Mutating a minibinder against an Actinomyces 4'-phosphopantetheinyl transferase

The starting design is an 85-residue minibinder that rests a strand, a loop and a long helix against its target, a 4'-phosphopantetheinyl transferase family protein from Actinomyces. All structures and binding effects here are computed rather than measured, and may be mistaken.

Target sequence: MSAAVLGARAPTDGVLVSVASPERAVRACASVGLDRACLTPEERGRMLRLVRQEDRSTYLAAHLLARFVTGLRTGLRPTDLCYKQCCPECRGRDHGAPWIESFSGRRFEVSVSHTAGLVAAVAGHAWIDVEAVASCAGPMAGALTNADEDEALRRPDPALARARCWTIKESLVKQGVLGLDDACRWSAGPLDGDLVRISCGAHTRCCAFLRTPPGYAGAISLSSPTPTDIEELNL

Starting design: MTEEERREIFRKILELLERMGLDEENGVSIEYRDGELIFNLPSDLEIPPEFEKLYEEFFELFMELEASLERELERRREEGGGRRR

The predicted pose of the binder on its target:
């Protein structure tokens, strides 16, 4: 994928998602001029506090990918975008809910997620989670799903189905509509292609499963019960 | 980049840390072993403004060394092709 092709894309009001290995993400970002020089001082400080090289590489890839998808969605040059975040509790600027900010001060919503070997970002009004399927096999995974939900999503791979339910619920936790103590009270409805409606009482959200490599699961949640245009980039 | 060049960059990284007064007494440590950088920096450590330029230089050399290590790992995987993982 060349920078010229990426630069010719029209902006969109929909949701734009990318899921990739850290290496593929960095390579795609480099094609539009994104590299470590784009990181803010807060990002650099946070990255250097990660002890392991793999964790630093994943952090970099995810933060560049956030700029990449936001630039493609908005038509703004990715190198003119900054990743910002602020913790509502302590007001720290190296953790908390993120956004992308242009040089002119415009704010754009972004959500990022990563796990060993995979990074993901979504631009638009959506929240994302990706997980390794093996990581979702423990007792904590069972605390997030319920029997009806497992049955609705089971076919043909129960481990994948549990991981998928986990990613939906984690994306809702990021959105702020779900607490971990209440996760099992929300139930995913029948699958309609890759779209799932999940509900608890009168509250409903639309979610979508993402195309992921074998051994991973991924999902986004939207702010409403109705779908919007969702584009998954192929990097 | 050769292994000798990577070790020279690592020596420069150590020199910059020393010039900034960053050592194990501050909770700062760095190791270059088995083709990997292991780096510890306390969350509450702040870099004084007078060291900002040194810190930027350190960051650039650190990232340059790390990128070289990642490329070398990729090169070895491609050459070794059939090796078990």
């Amino acid at each position: 994928m060349s920078a010229a092709v990426l630069g010719a894309r029209a902006p969109t009001d929909g949701v734009l998602v990318s899921v990739a290995s850290p290496e593929r993400a960095v390579r795609a970002c480099a094609s539009v001029g994104l590299d470590r020089a784009c990181l803010t001082p807060e990002e650099r400080g946070r990255m250097l506090r990660l002890v392991r090289q793999e964790d630093r590489s994943t952090y970099l890839a995810a933060h560049l990918l956030a700029r990449f998808v936001t630039g493609l969605r908005t038509g703004l040059r990715p190198t003119d975008l900054c990743y910002k975040q602020c913790c509502p509790e302590c007001r720290g600027r190296d953790h908390g809910a993120p956004w992308i900010e242009s040089f002119s001060g415009r704010r754009f919503e972004v959500s990022v997620s990563h796990t060993a070997g995979l990074v993901a970002a979504v631009a638009g009004h959506a929240w994302i989670d990706v997980e390794a399927v093996a990581s979702c096999a423990g007792p904590m995974a069972g605390a997030l799903t319920n029997a009806d939900e497992d049955e609705a999503l089971r076919r043909p791979d129960p481990a994948l189905a549990r991981a998928r339910c986990w990613t939906i619920k984690e994306s809702l936790v990021k959105q702020g509509v779900l607490g971990l103590d209440d996760a099992c009270r929300w139930s995913a409805g029948p699958l309609d292609g890759d779209l799932v409606r999940i509900s608890c009482g009168a509250h409903t959200r639309c979610c979508a499963f993402l195309r992921t490599p074998p051994g991973y699961a991924g999902a986004i949640s939207l702010s409403s019960p109705t779908p919007t245009d969702i584009e998954e980039l192929n990097l | 980049m050769t292994e000798e060049e990577r070790r020279e960059i690592f020596r420069k990284i150590l020199e910059l840390l020393e010039r900034m007064g960053l050592d194990e007494e501050n909770g700062v440590s760095i190791e270059y072993r088995d083709g990997e950088l292991i780096f510890n920096l306390p969350s509450d450590l702040e870099i004084p403004p007078e060291f900002e330029k040194l810190y930027e230089e350190f960051f650039e050399l650190f990232m340059e060394l790390e990128a070289s290590l990642e490329r070398e790992l990729e090169r070895r995987r491609e050459e070794g092709g059939g090796r078990r993982r």

The binder's second strand runs along the target loop holding Val51 and Arg52. Binder residues Phe39, Tyr55, Phe59 and Phe62 gather around target Leu48, while the binder's Glu36, Glu60 and Glu66 form salt bridges with target Arg52, Arg36 and Arg56, respectively. Each design is built on the running best, initially this one, and its mutations carry forward only if it takes that place.

1. Binder asparagine 40 goes to arginine, leucine 41 to alanine and glutamate 74 to asparagine. The old asparagine rests on target Val51, the leucine grazes Leu48 and Arg49, and the glutamate grazes Glu23. Here the mutations lower predicted binding. No reliable pose emerges, possibly because the added positive charge suits an arginine-rich site poorly, though the three effects cannot be separated.

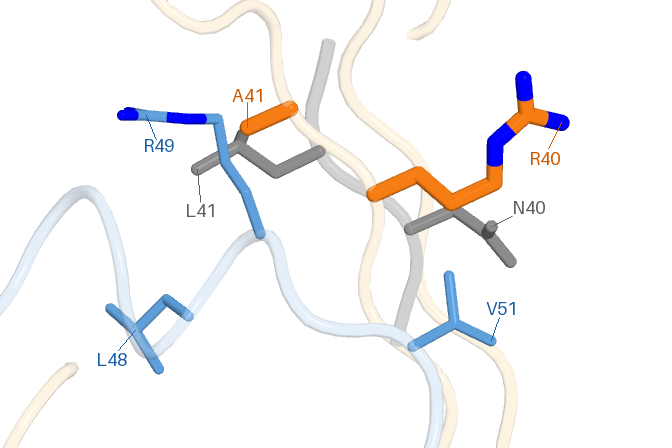
Leucine 41 to alanine and asparagine 40 to arginine, with old side chains gray, new ones orange, and target Leu48, Arg49 and Val51 blue. Each close-up shows one of several predicted models, with close polar atoms joined by dashes; only those that persist from model to model count as bonds in the text.

2. Phenylalanine 39 to glutamate changes a binder strand residue that lies against target Leu48 and pairs its backbone with Val51. Binding-wise, the variant is predicted to be impaired. Its placement is uncertain, perhaps because a carboxylate is costly to bury beside a leucine.

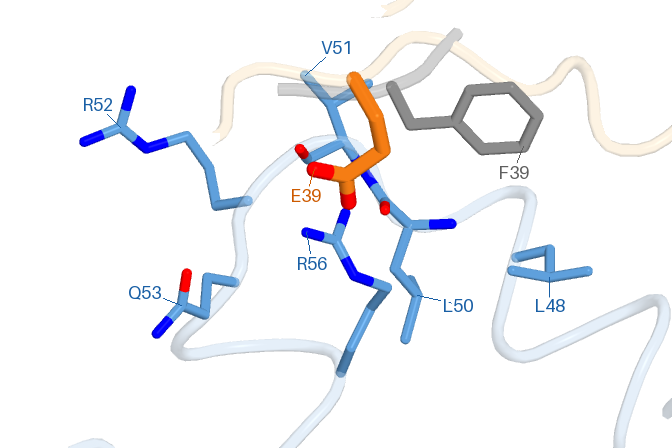
Phenylalanine 39 to glutamate, overlaid on the earlier pose, near target Leu48, Val51 and Arg56.

3. Methionine 63 to asparagine alters the binder's long helix where it touches target Arg36 and Met47. The variant is expected to bind less strongly. It has no dependable pose, and a short polar side chain probably cannot replace methionine's flexible, nonpolar reach.

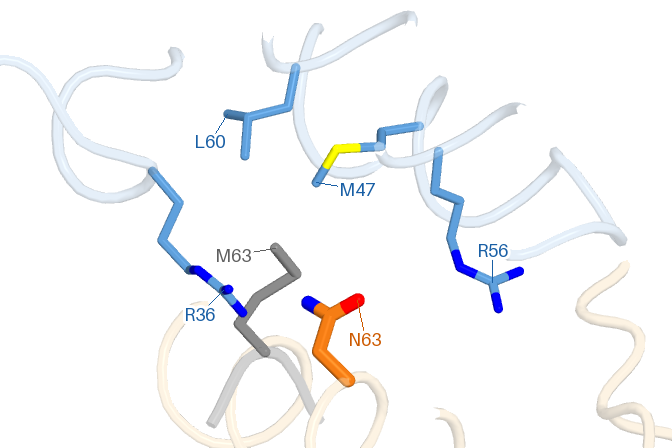
Methionine 63 to asparagine beside target Arg36 and Met47.

4. Leucine 41 to phenylalanine enlarges a binder loop residue that only brushes target Leu48 and Arg49. Here the mutation lowers modelled binding. The complex becomes uncertain, and such light original contacts do not explain why.

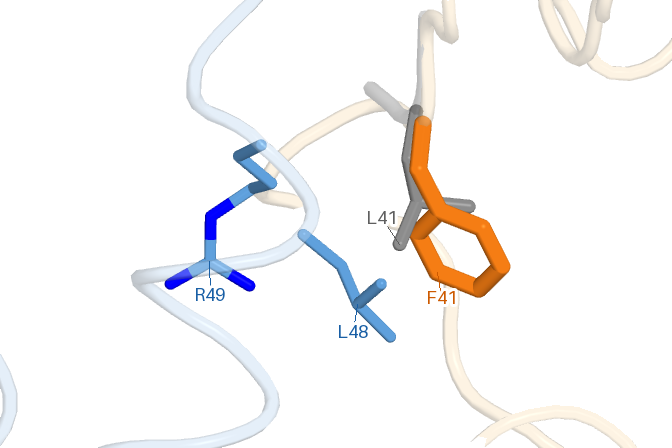
Leucine 41 to phenylalanine beside target Leu48 and Arg49.

5. Tyrosine 55 to leucine replaces a binder ring that leans on target Leu48. In predicted binding, the variant is impaired. No clear pose results; the smaller side chain may leave a gap in the cluster around that target leucine.

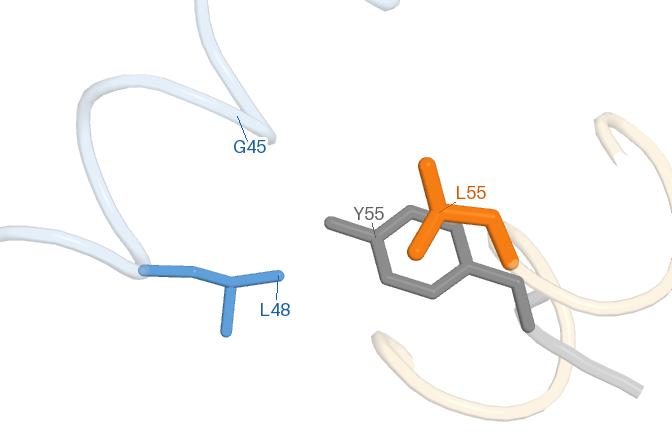
Tyrosine 55 to leucine near target Gly45 and Leu48.

6. Binder phenylalanine 39 goes to threonine, phenylalanine 62 to leucine and glutamate 66 to aspartate. Both rings touch target Leu48, the second also meets Arg56, and the glutamate contacts Gln53 and Arg56. The variant is predicted to bind far more strongly and becomes the running best. Binder Thr39 keeps the backbone pairing and adds hydrogen bonds to target Arg56 and the backbone of Leu48 and Leu50. Binder Leu62 stays against target Leu48, while the aspartate forms salt bridges with Arg36 and Arg56 and a hydrogen bond with Gln53. Smaller side chains may make room for this polar network, although the strand loses its hold on target Gln53 and no single mutation can take the credit.

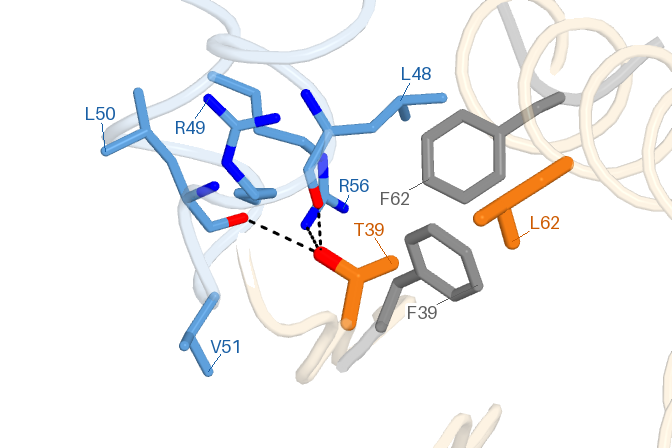
Phenylalanine 39 to threonine and phenylalanine 62 to leucine, with target Leu48, Leu50, Val51 and Arg56.

7. Binder glutamate 70 goes to alanine, arginine 77 to histidine and glutamate 78 to leucine. The first two currently form salt bridges with target Arg36 and Glu23, respectively, and the third has no steady partner. Here the mutations keep computed binding about steady, so the running best stands. The alanine makes only glancing contacts, the histidine hydrogen-bonds to target Glu23, and the leucine meets Arg27. New contacts may roughly offset the lost charge pairs.

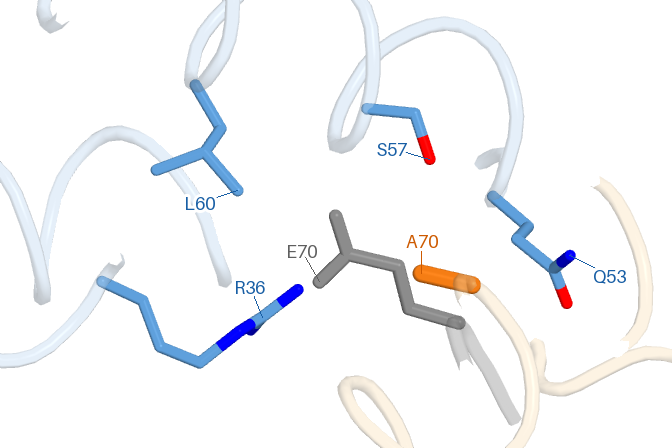
Glutamate 70 to alanine near target Arg36, Gln53 and Ser57.

8. Leucine 62 to phenylalanine restores the binder's original ring at a position touching target Leu48. Binding-wise, the variant is modelled as impaired. The ring reaches target Arg56 too, but binder Phe59 loses target Gly45, and binder Met63 trades target Arg44 and Leu48 for Arg36. The extra bulk seems to disturb its neighbours, despite some added packing on target Leu48.

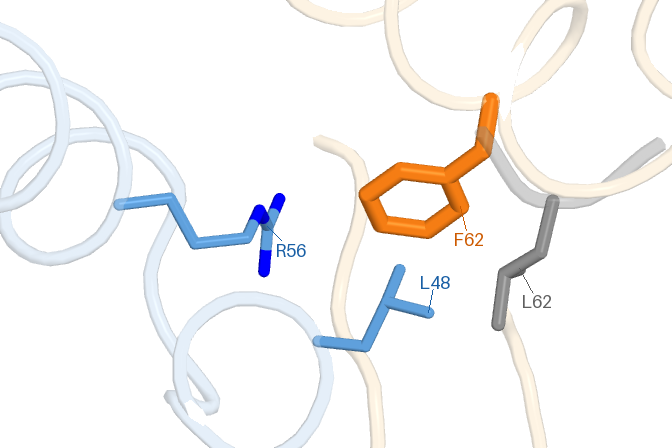
Leucine 62 to phenylalanine beside target Leu48 and Arg56.

9. Binder glutamate 36 goes to tryptophan, leucine 69 to tyrosine and glutamate 70 to tryptophan. The glutamates pair with target Arg52 and Arg36, respectively, and the leucine skims Gln53. The variant is expected to bind far less strongly. It cannot be placed reliably, plausibly because bulky rings replace acids that complement the target's charge.

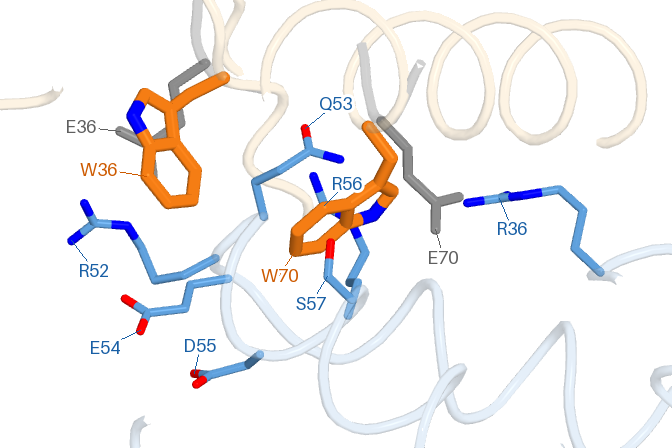
Glutamates 36 and 70 to tryptophan, overlaid on the earlier pose, with target Arg36, Arg52 and Gln53.

10. Aspartate 66 to tryptophan replaces the binder acid that bridges target Arg36 and Arg56 and also contacts Leu48 and Gln53. Here the mutation raises predicted binding, giving a new running best. The ring spreads across target Met47, Leu48, Gln53, Arg56 and Leu60, and its backbone hydrogen-bonds to Gln53. Broad packing apparently outweighs the lost salt bridges, including that between binder Glu36 and target Arg52. An arginine offers a surface for rings as well as a charge.

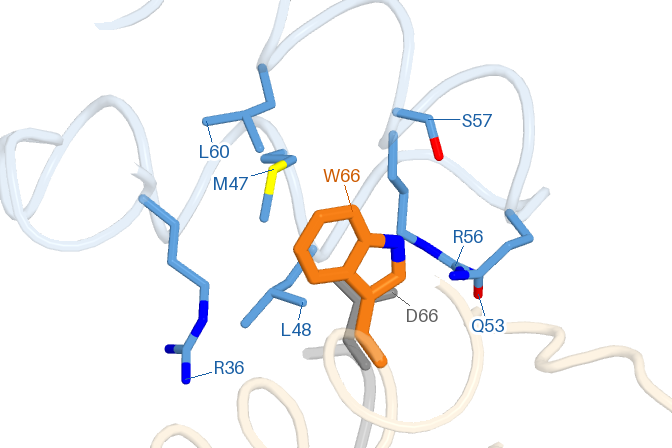
Aspartate 66 to tryptophan among target Met47, Leu48, Gln53, Arg56 and Leu60.

11. Leucine 62 to phenylalanine again changes a contact with target Leu48, now with binder Trp66 one helical turn away. In computed binding, the variant is greatly impaired. The phenylalanine touches target Leu48 and Arg56, while binder Leu37 loses its packing on that arginine and binder Leu41 and Ser43 lose theirs on target Arg49. The two large rings may compete for space.

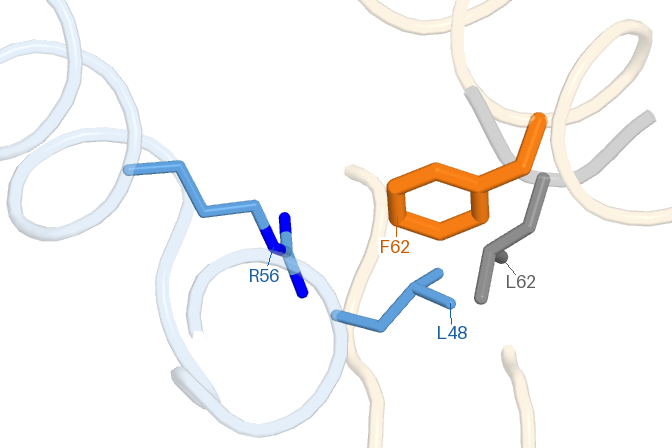
Leucine 62 to phenylalanine with target Leu48 and Arg56.

12. Binder leucine 37 goes to phenylalanine, threonine 39 to tyrosine and leucine 62 to isoleucine. The leucines touch target Arg56 and Leu48, respectively, and the threonine hydrogen-bonds to Leu48, Leu50, Val51 and Arg56. The variant is predicted to bind much less strongly. No trustworthy pose appears, and crowding by the larger strand residues is one possible cause.

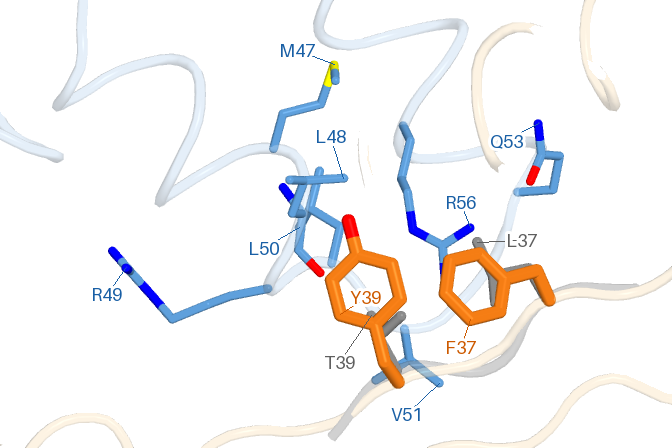
Threonine 39 to tyrosine and leucine 37 to phenylalanine, overlaid on the earlier pose, near target Leu48, Val51 and Arg56.

13. Binder proline 42 goes to phenylalanine, tryptophan 66 to tyrosine and glutamate 74 to leucine. The proline brushes target Arg49, the tryptophan covers the patch including Met47 and Leu60, and the glutamate pairs with Arg27. Here the mutations sharply lower predicted binding. The tyrosine keeps most of the patch and adds target Arg36 but misses Leu60, the phenylalanine only grazes Arg49, and the leucine finds no lasting partner. Lost reach, a lost salt bridge and a looser loop could each contribute.

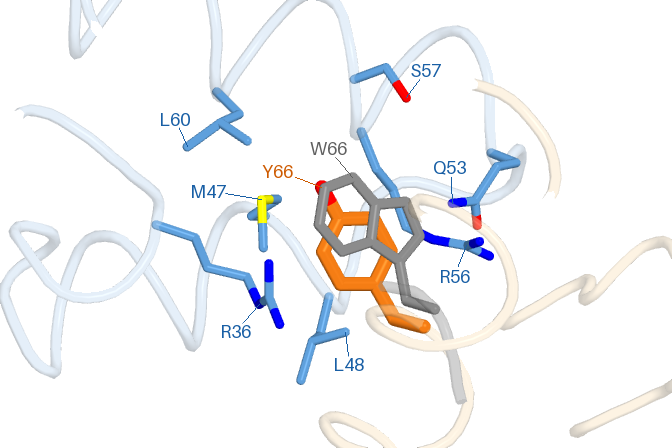
Tryptophan 66 to tyrosine among target Arg36, Met47, Leu48, Arg56 and Leu60.

14. Binder threonine 39 goes to valine, phenylalanine 59 to arginine and glutamate 70 to lysine. The threonine hydrogen-bonds around the target loop, the ring covers target Gly45 and Leu48, and the glutamate hydrogen-bonds to Gln53 and Ser57. Binding-wise, the variant is predicted to be severely impaired. Its pose is unresolved. Valine lacks threonine's hydroxyl, and the new positive charges may repel the target's arginines.

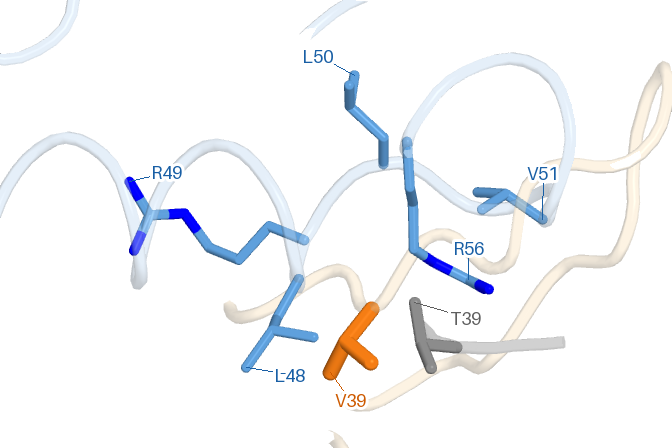
Threonine 39 to valine, overlaid on the earlier pose, near target Leu48, Leu50 and Arg56.

15. Threonine 39 to phenylalanine, on its own, replaces the binder side chain that bonds to target Arg56 and the backbone of Leu48 and Leu50. The variant is expected to bind far less strongly. No convincing pose remains, suggesting that this arrangement, with binder Trp66, needs the hydroxyl or lacks room for another ring.

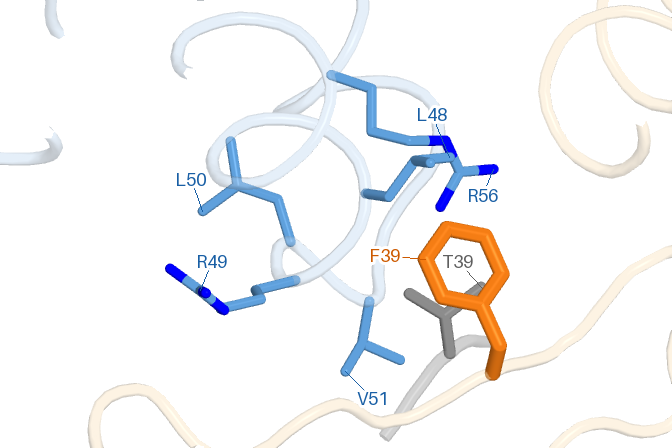
Threonine 39 to phenylalanine near target Leu48, Leu50, Val51 and Arg56.

16. Binder leucine 62 goes to isoleucine, leucine 69 to isoleucine and glutamate 70 to glutamine. The leucines rest on target Leu48 and Gln53, respectively, and the glutamate hydrogen-bonds to Gln53 and Ser57. Here the mutations greatly lower modelled binding. The placement is too uncertain for contacts to explain this, though isoleucine branches close to the backbone and may fit the helix less well.

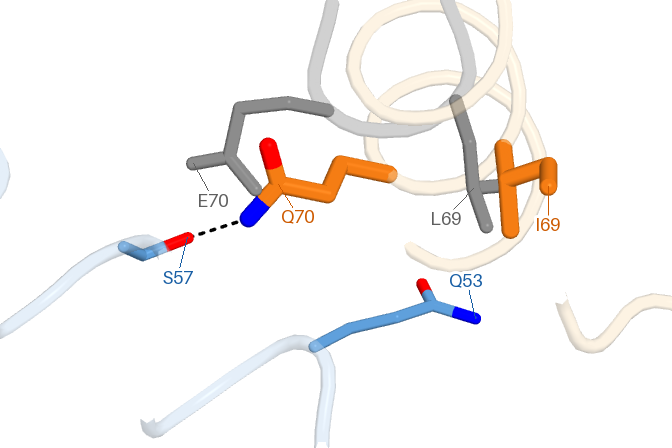
Glutamate 70 to glutamine and leucine 69 to isoleucine beside target Gln53 and Ser57.

17. Binder glycine 35 goes to asparagine, threonine 39 to phenylalanine and tryptophan 66 to aspartate. The glycine has no steady target contact, the threonine hydrogen-bonds around the target loop, and the tryptophan covers the patch around target Arg56. In predicted binding, the variant is greatly improved, and it becomes the running best. The pose shifts: binder Phe39 keeps the backbone pairing with target Val51, and binder Leu37 extends it to target Gln53 while leaving Arg56. Binder Asp66 and Glu36 regain salt bridges with target Arg56 and Arg52, and the asparagine makes no lasting contact. Removing the tryptophan may let the phenylalanine fit, although an indirect effect of the asparagine cannot be excluded.

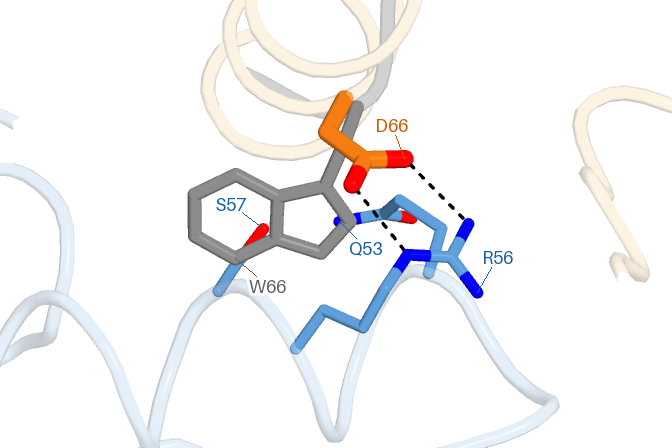
Tryptophan 66 to aspartate, with the old binder overlaid on the new pose, near target Gln53, Arg56 and Ser57.

18. Binder aspartate 66 goes to glutamine, glutamate 74 to arginine and glycine 82 to arginine. The aspartate contacts target Gln53 and Arg56, the glutamate hydrogen-bonds to Ser21 and the Glu23 backbone, and the glycine has no regular partner. The variant is predicted to bind far less strongly. It finds no settled pose, plausibly because removing acids and adding arginines spoils the charge match.

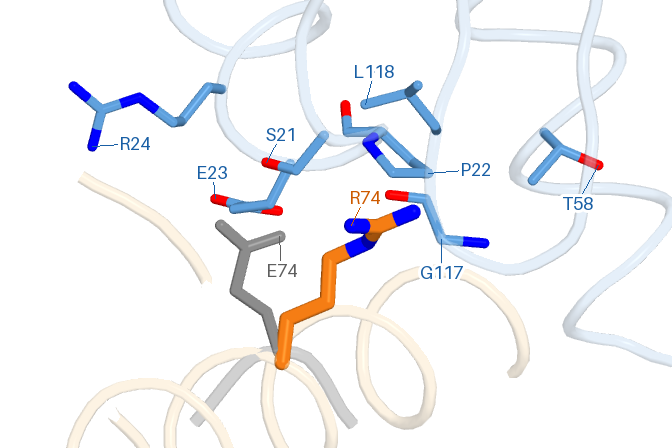
Glutamate 74 to arginine, overlaid on the earlier pose, near target Ser21, Glu23 and Arg24.

The overall best is design 17, with a confidently modelled interface and far better predicted binding than the start. Its net mutations are glycine 35 to asparagine, phenylalanine 62 to leucine and glutamate 66 to aspartate.

Final design: MTEEERREIFRKILELLERMGLDEENGVSIEYRDNELIFNLPSDLEIPPEFEKLYEEFFELLMELDASLERELERRREEGGGRRR

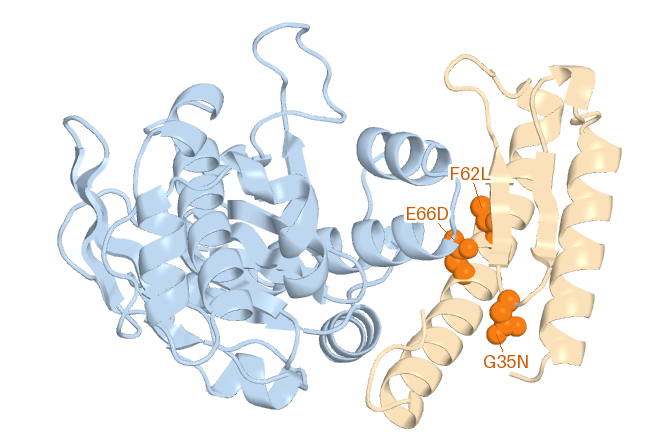
The final complex, with the target pale blue, the binder pale orange and side chains that differ from the start as orange spheres.

Against this target, the predictions favor a binder that combines backbone pairing, a nonpolar centre and an acidic rim. Binder positions 37 and 39 pair with target Gln53 and Val51. Binder Leu41, Phe59 and Met63 cover the patch at target Met47 and Leu48, and the single mutations support keeping the binder's Leu41, Tyr55 and Met63. Acids at binder positions 36, 56, 60 and 66 meet target Arg52, Arg44, Arg36 and Arg56, while binder Glu70 and Glu74 add hydrogen bonds.

The predictions also favor choosing binder positions 39, 62 and 66 together. With threonine at 39, leucine outperforms phenylalanine at 62, and tryptophan outperforms aspartate at 66. The best design instead combines phenylalanine at 39, leucine at 62 and aspartate at 66, alongside asparagine at 35. They disfavor more than one large ring among 39, 62 and 66, an acid at 39 and, judging only from combined mutations, added positive charge facing this arginine-rich site.